The target is an HTH hxlR-type domain-containing protein from Actinomycetes.

Target sequence: MTQREPDAGAILPYCPYFDAATRMLGRRWAATVLRVLVVGPARFSDIAAAIPGMTDKLLSQRLKDLEVEGMVERRVDPGPPVRVDYRLTEKGAALSKVLLALNRWALRWVEPVAH

Starting nanobody, numbered sequentially along the chain: DVQLVESGGGLVQAGGSLRLSCAASGFTLSDYILYWGRQAPGKGREWVSGIADFLGLTAYASSVKGRFTISRDNAKNTLYLQMNNLKPEDTALYYCARADDGGGFYYATYWGQGTQVTVSS

Predicted starting complex, target first:
């Protein structure tokens, strides 16, 4: 069975799931926060230190947004001392290879803007 | 078949150093996100470090930051954990892990049998 191509007029090229995903990732620093968490959990201060120019207020908002989207969870480890970190959920972790592929493409093709 | 084989554990006095190795076969290390984890007696699994080297992404648990260094040698398909200034609370079975096609230490589907590290006072 050959790979199916859309019939003319049968399938629009617009995909609402793709559009929703790119809107979520397109918020300032959202994808960058997710990228930091790809290699493991991190405390708020560690995430902030990893992103130049990040403010605590903006990071707090982005983490909250990502929690609402089910991409990130805040975890409390009760051991002495009590530790709080952020980590990818199963949904968020599933996106990791996409983020790394985007980064690989960007390293080849994109000229970053100085901050 | 995917295999991960850890080595380099042992008994060491507090303040000492060890280097753990994780030899990988059945896949190319540079294509995946790699992790070190540990499990102390009576405790759950704990993330120690992760690496996606070509992106400059490494991260460490706060309890080991500044003392442990994750690295890999892609030519030897081997992951390393350099552990310095070891403390008794670092005593655990250490294992390396590979995520499936996604990521996330707690969603890793491949890991080795582990190598025991015991730090005496």
């Amino acid at each position: 069975m050959t790979q199916r191509e859309p019939d003319a007029g049968a399938i629009l090229p617009y995909c609402p799931y793709f559009d929703a995903a790119t809107r979520m990732l397109g918020r300032r620093w959202a994808a960058t926060v997710l990228r930091v968490l790809v290699v493991g959990p991190a405390r708020f201060s560690d995430i902030a230190a990893a992103i130049p120019g990040m403010t605590d207020k903006l990071l707090s908002q982005r983490l909250k947004d990502l929690e609402v989207e089910g991409m990130v969870e805040r975890r409390v480890d009760p051991g002495p001392p009590v530790r709080v970190d952020y980590r990818l959920t199963e949904k968020g972790a599933a996106l990791s290879k996409v983020l790394l592929a985007l980064n690989r493409w960007a390293l080849r093709w994109v000229e970053p803007v100085a901050h | 078949d995917v295999q991960l084989v850890e080595s380099g554990g042992g008994l060491v006095q507090a303040g000492g150093s060890l280097r753990l190795s994780c030899a990988a076969s059945g896949f190319t290390l540079s294509d995946y996100i790699l992790y070190w984890g540990r499990q102390a007696p009576g405790k759950g699994r704990e993330w120690v470090s992760g690496i996606a080297d070509f992106l400059g992404l490494t991260a460490y648990a706060s309890s080991v930051k500044g003392r442990f260094t994750i690295s890999r040698d892609n030519a030897k398909n081997t992951l390393y954990l350099q552990m310095n200034n070891l403390k008794p609370e670092d005593t655990a079975l250490y294992y390396c892990a590979r995520a499936d096609d996604g990521g996330g230490f707690y969603y890793a589907t491949y890991w080795g049998q582990g190598t025991q590290v015991t730090v005496s006072s």

All structures and binding effects here are model predictions, and experiments might show something different.

The first mutant makes the binder edits p.Ile33Tyr, p.Phe54Glu and p.Asp101Trp, and predicted binding is greatly reduced. Originally, Ile33 rests against target Val38, Val39 and Leu100, Phe54 against target Arg104, and Asp101 forms a salt bridge with target Lys97. The mutant cannot be placed reliably, so its contacts offer no explanation.

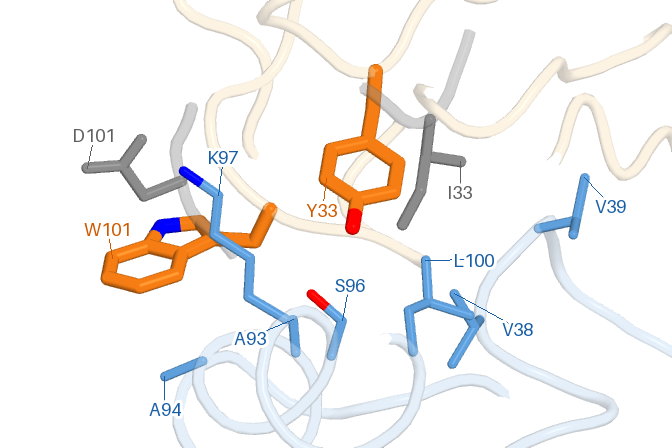
Edits p.Ile33Tyr and p.Asp101Trp near target Val38, Val39 and Lys97, with old side chains gray, new ones orange and target residues blue. The close-ups each come from a single predicted structure, whose polar contacts are dashed; some don't hold up in repeat predictions, and the text doesn't count them.

Combining p.Asp31Glu, p.Leu57Asn, p.Ala59Tyr and p.Tyr106Gln gives a far poorer predicted binder than the start. Leu57, Ala59 and Tyr106 originally touch target Arg35, Val39 and Arg87, respectively. Tyrosine may be too bulky for alanine's place, but no dependable pose emerges to check this.

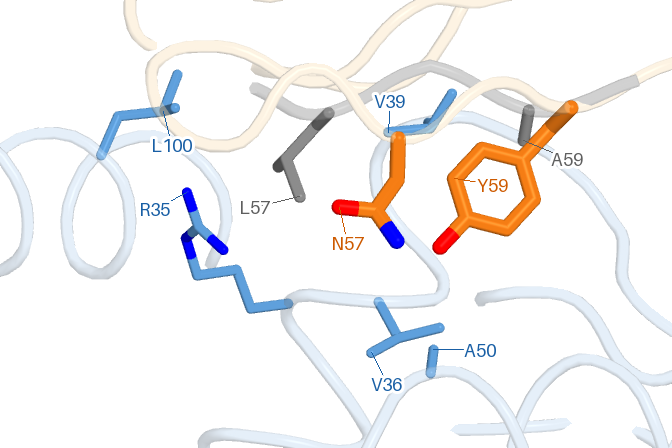
Edits p.Ala59Tyr and p.Leu57Asn near target Arg35 and Val39.

With p.Gly50Ser, p.Phe54Leu and p.Tyr106Phe, predicted binding is reduced. Ser50 in CDR2 gains a hydrogen bond to the backbone of target Val39, but binder Tyr35 and Trp47 lose theirs to the same stretch, possibly a poor trade. Leu54 still meets target Arg104, while Phe106 only grazes target Arg87.

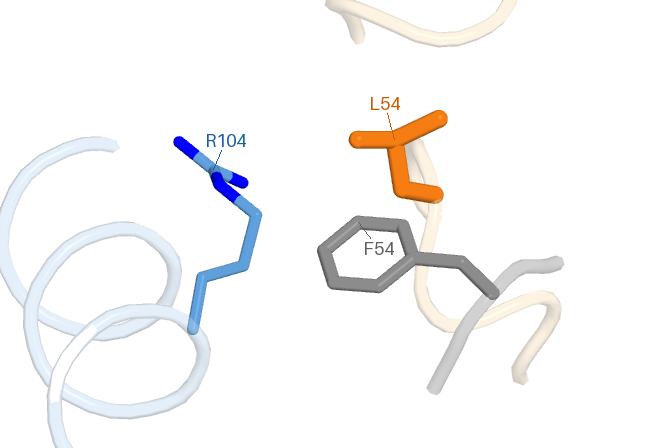
Edit p.Phe54Leu beside target Arg104, with the old binder overlaid on the new pose.

Together, p.Phe54Asp, p.Asp101Pro and p.Tyr107Gly are predicted to be neutral, so the starting design stays. Asp54 forms a salt bridge with target Arg104, while CDR3 gives up contacts with target Thr89, Glu90, Ala93 and Lys97. Gains in CDR2 may offset those losses.

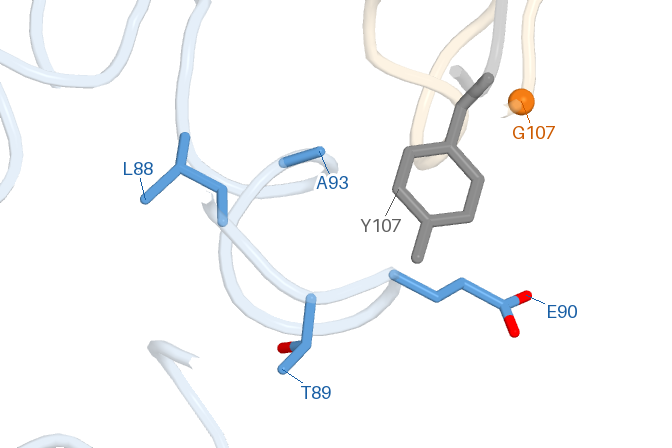
Edit p.Tyr107Gly near target Thr89, Glu90 and Ala93.

The mutant carrying p.Gly50Ala and p.Tyr107Phe is inferior by the score. Phe107 keeps the ring's packing but lacks the hydroxyl to bond with the backbone of target Glu90. Ala50 settles against target Val39, while binder Tyr35 loses that contact. Either edit could be responsible.

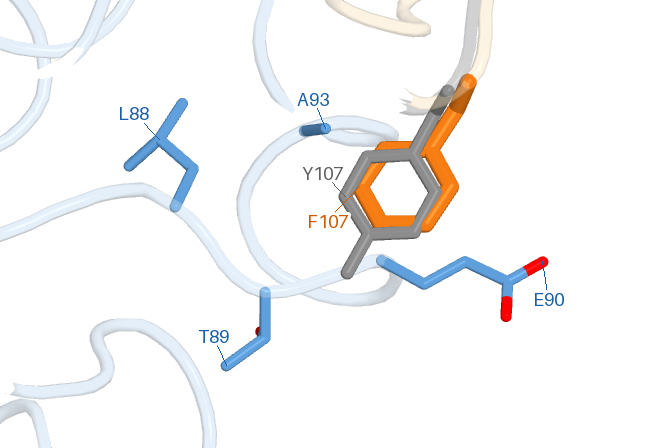
Edit p.Tyr107Phe near target Thr89, Glu90 and Ala93.

With p.Ile33Val and p.Ile51Leu, predicted binding is improved, and this becomes the best design so far. The smaller Val33 in CDR1 keeps target Val38 and Val39 but lets go of Leu100, while position 51 remains marginal. Binder Gly104 gains a backbone hydrogen bond with target Val38 as binder Gly103 loses one with target Ala93, so the benefit may lie in how CDR3 settles.

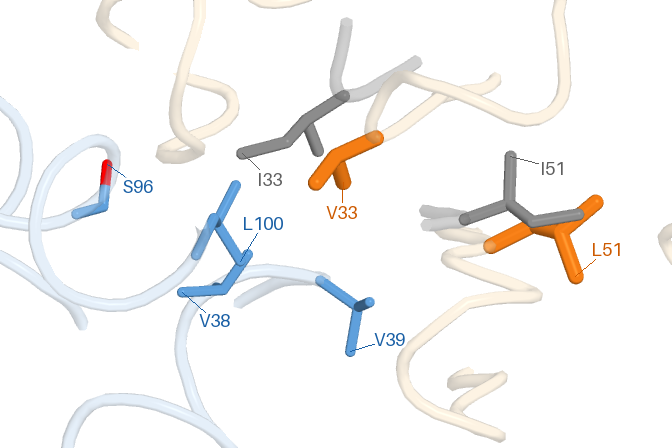
Edits p.Ile33Val and p.Ile51Leu near target Val38, Val39 and Leu100.

Adding p.Phe54Val, p.Gly104Ser and p.Ala108Tyr is predicted to be beneficial, and all three are carried forward. Val54 fits against target Leu100 and Arg104, and its backbone bonds to Asn103. Tyr108 contacts and hydrogen-bonds to target Glu90, where alanine had no steady partner. These gains plausibly outweigh the hydrogen bonds lost at binder positions 103, 104 and 107.

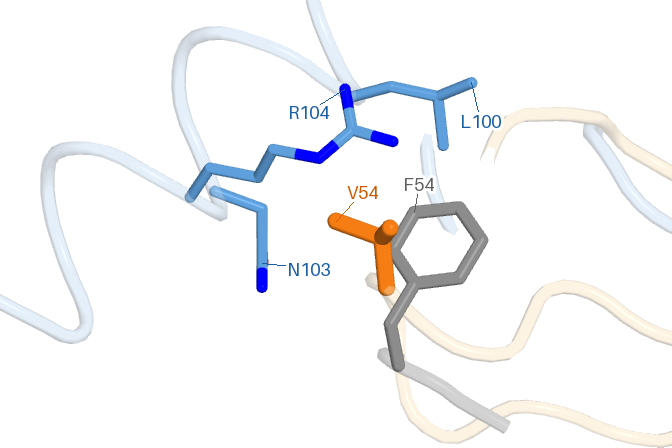
Edit p.Phe54Val near target Leu100, Asn103 and Arg104.

The edits p.Ser30Glu, p.Tyr35Trp and p.Asp101Trp are predicted to impair binding. Trp35 bonds to the target backbone at Val39 instead of Val38 and loses tyrosine's packing. Trp101 still lies against target Lys97 but cannot pair with its charge, and Glu30 finds no lasting partner.

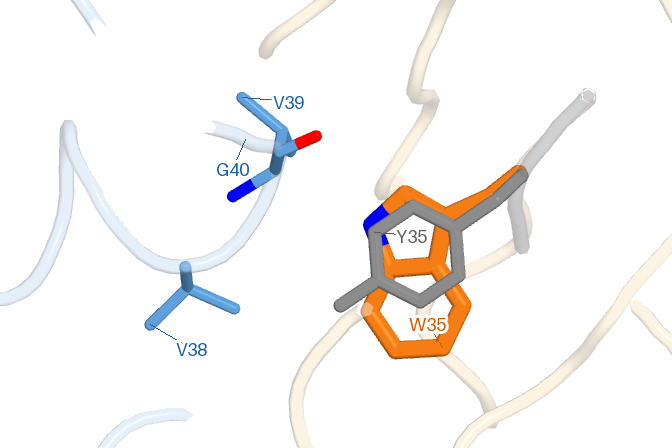
Edit p.Tyr35Trp near target Val38, Val39 and Gly40.

In CDR3, p.Tyr106Glu and p.Tyr108Leu make a poorer predicted binder. Glu106 forms a salt bridge with target Arg87 but no longer reaches Pro41. Leu108 loses both the packing and the hydrogen bond with target Glu90, which may cost more than the charge pair returns.

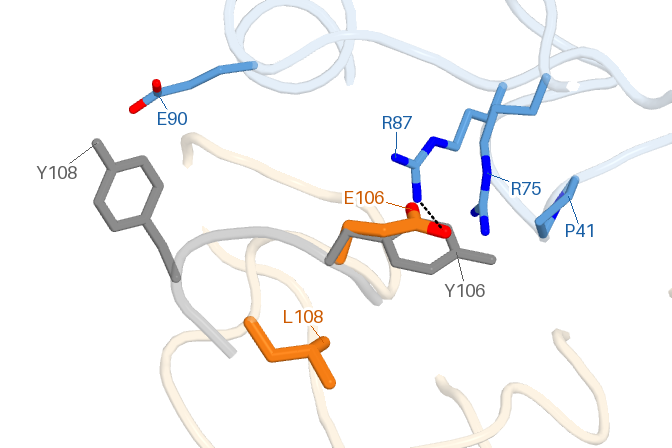
Edits p.Tyr106Glu and p.Tyr108Leu near target Pro41, Arg87 and Glu90.

A mutant with p.Tyr35Arg, p.Leu57Thr, p.Tyr107Phe and p.Tyr108Thr is far inferior by the score. In the best design so far, Tyr35 and Leu57 cover target Val39, while Tyr107 and Tyr108 meet target Glu90. Both patches change at once, and without a trustworthy pose the cause stays open.

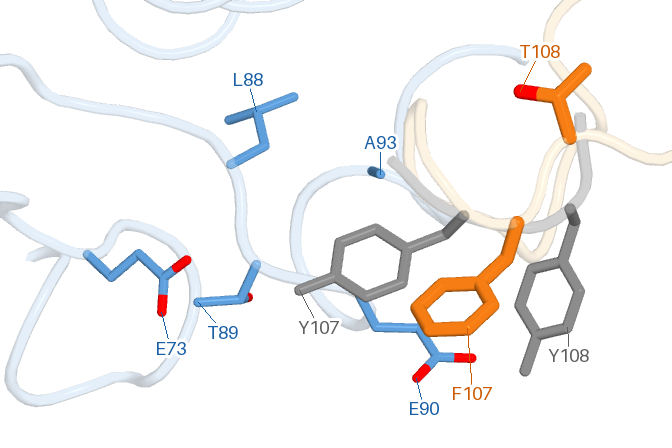
Edits p.Tyr107Phe and p.Tyr108Thr near target Thr89 and Glu90.

After p.Asp101Arg, p.Gly103Glu, p.Ser104Thr and p.Tyr108Trp, predicted binding is sharply reduced. Arg101 loses the salt bridge to target Lys97, whose positive charge may repel it, and Trp108 does not hold target Glu90. Thr104 rests on target Ala93 and Glu103 brushes it, apparently too little to compensate.

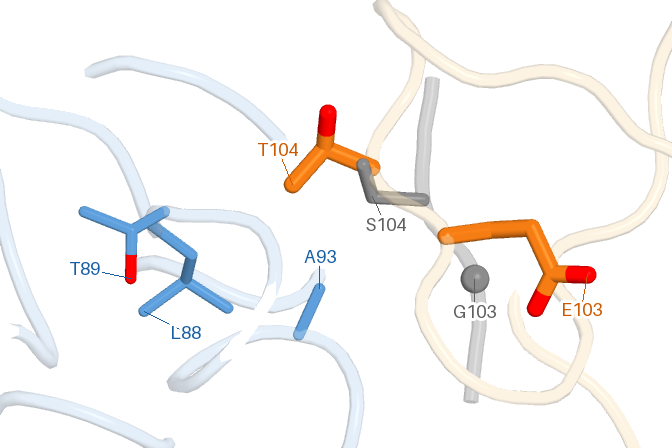
Edits p.Ser104Thr and p.Gly103Glu near target Leu88, Thr89 and Ala93.

Pairing p.Tyr35Arg with p.Tyr106Met is predicted to be strongly deleterious. The edits remove one tyrosine from target Val38 and Val39 and another from target Pro41 and Arg87. Neither mutant with arginine at binder position 35 has a reliable pose, which suggests, without isolating it, that a charge suits those valines poorly.

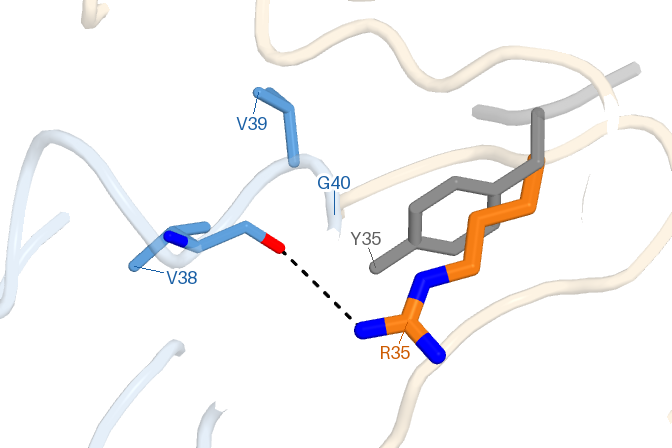
Edit p.Tyr35Arg near target Val38, Val39 and Gly40.

The combination of p.Leu51Ile, p.Ser104Ala and p.Tyr107Lys yields a much poorer predicted binder. Lys107 trades aromatic packing on target Thr89 and Glu90 for a salt bridge with Glu90, while positions 51 and 104 stay peripheral. Binder Trp47, Gly102 and Tyr106 also lose contacts, hinting at a wider shift in fit.

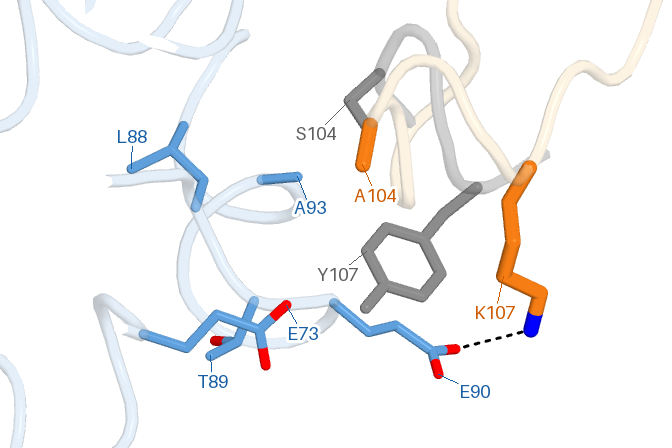
Edits p.Tyr107Lys and p.Ser104Ala near target Thr89, Glu90 and Ala93.

With p.Leu29Ile, p.Val54Phe, p.Tyr106Asp and p.Tyr108Pro, predicted binding is reduced. Phe54 keeps valine's packing but loses the backbone bond to target Asn103, and Pro108 gives up target Glu90. Asp106 pairs with target Arg87, seemingly not enough to cover the losses. Position 29 has no stable target contact either way.

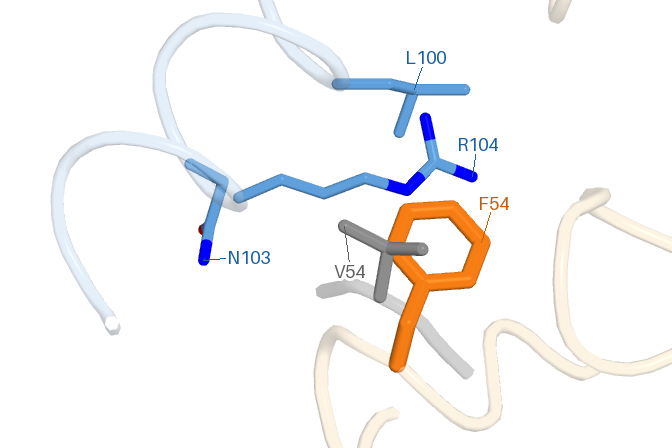
Edit p.Val54Phe near target Leu100, Asn103 and Arg104.

The edits p.Leu55Gly, p.Phe105Trp and p.Tyr106Glu leave predicted binding essentially unchanged and are not kept. Glycine sheds leucine's broad contact with target Arg35, Val38, Leu100 and Asn103. Salt bridges from Glu106 to target Arg75 and Arg87 may make up for it, while Trp105 only skims target Pro41.

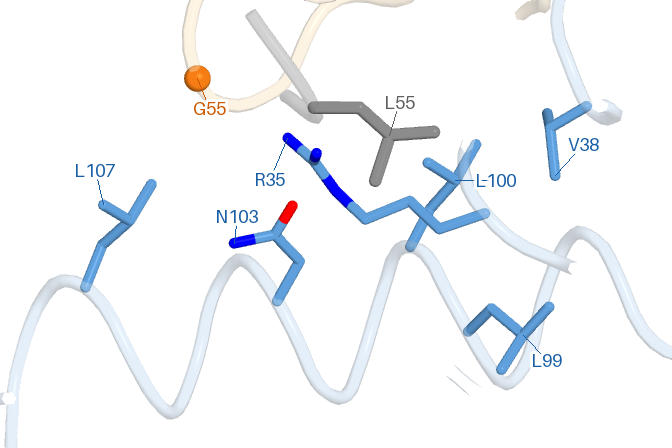
Edit p.Leu55Gly near target Arg35, Val38, Leu100 and Asn103.

The mutant with p.Val54Tyr, p.Leu57Thr and p.Asp101Pro is predicted to impair binding severely. Tyr54 keeps valine's contacts, but the shorter Thr57 holds only target Val39 and no longer reaches Arg35. Pro101 still touches target Lys97 but has no charge for the salt bridge. These losses may contribute, though they do not clearly account for so large a drop.

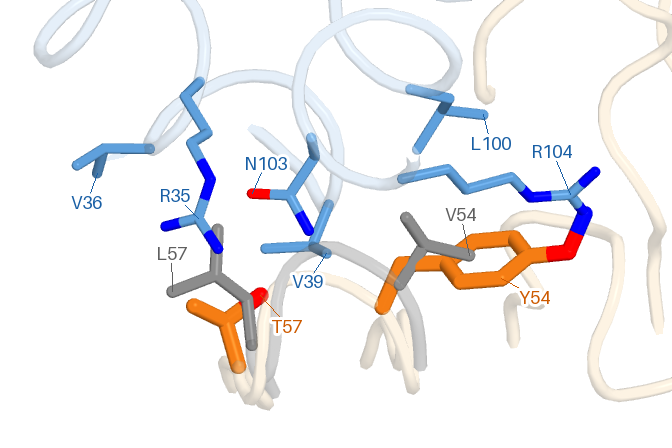
Edits p.Val54Tyr and p.Leu57Thr near target Arg35, Val39, Leu100 and Arg104.

Introducing p.Ala52Ser, p.Asp53Leu, p.Phe105Trp and p.Tyr106Asp is predicted to improve binding, and all four are kept. Asp106 forms a salt bridge with target Arg87, and Trp105, unlike the old phenylalanine, lies against target Pro41. The pair thus seems to divide the work of Tyr106. Ser52 makes only glancing contact and Leu53 nothing steady, though indirect effects are possible.

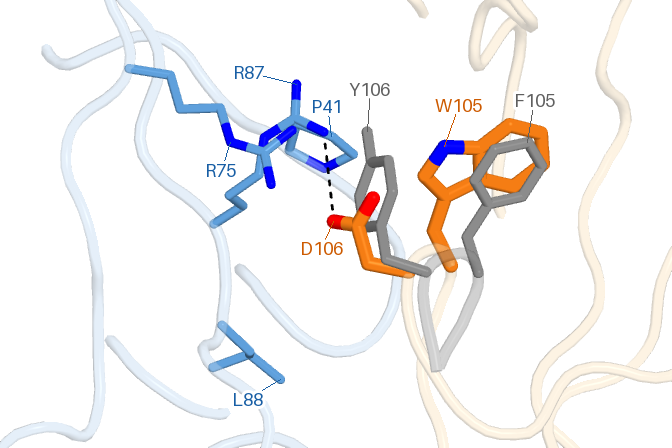
Edits p.Tyr106Asp and p.Phe105Trp near target Pro41, Arg75 and Arg87.

This last mutant is the best design overall, a far better predicted binder than the start, with a confidently modelled interface. It carries p.Ile33Val, p.Ile51Leu, p.Ala52Ser, p.Asp53Leu, p.Phe54Val, p.Gly104Ser, p.Phe105Trp, p.Tyr106Asp and p.Ala108Tyr.

Final nanobody: DVQLVESGGGLVQAGGSLRLSCAASGFTLSDYVLYWGRQAPGKGREWVSGLSLVLGLTAYASSVKGRFTISRDNAKNTLYLQMNNLKPEDTALYYCARADDGGSWDYYTYWGQGTQVTVSS

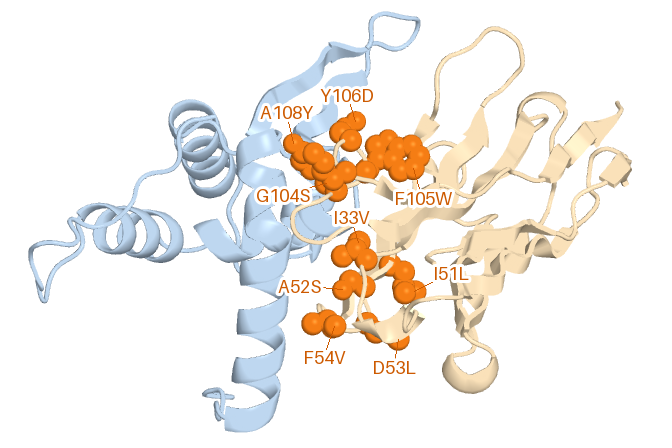
The whole final complex, with the target pale blue, the binder pale orange and the side chains that differ from the start as orange spheres.

Because the edits come in groups, what this target wants at any single position is an inference. The predictions favor hydrophobic cover for target Val38, Val39 and Leu100, supplied by compact valines at binder positions 33 and 54 and leucines at 55 and 57. Beside these, binder Tyr35 and Trp47 combine aromatic packing with hydrogen bonds to the target backbone. In CDR3, they favor aspartates at 101 and 106 facing target Lys97 and Arg87, an aromatic ring against target Pro41, and tyrosines at 107 and 108 around target Glu90.

The predictions argue against replacing binder Tyr35 or Tyr108, putting a polar side chain at 57, or putting tryptophan or arginine at 101, since every mutant that does so is inferior by the score. Glycine at 55 or 107 breaks even, in each case alongside a new salt bridge elsewhere. A new charge pair is no guarantee of a gain: it is favored here when the neighboring packing and hydrogen bonds survive with it.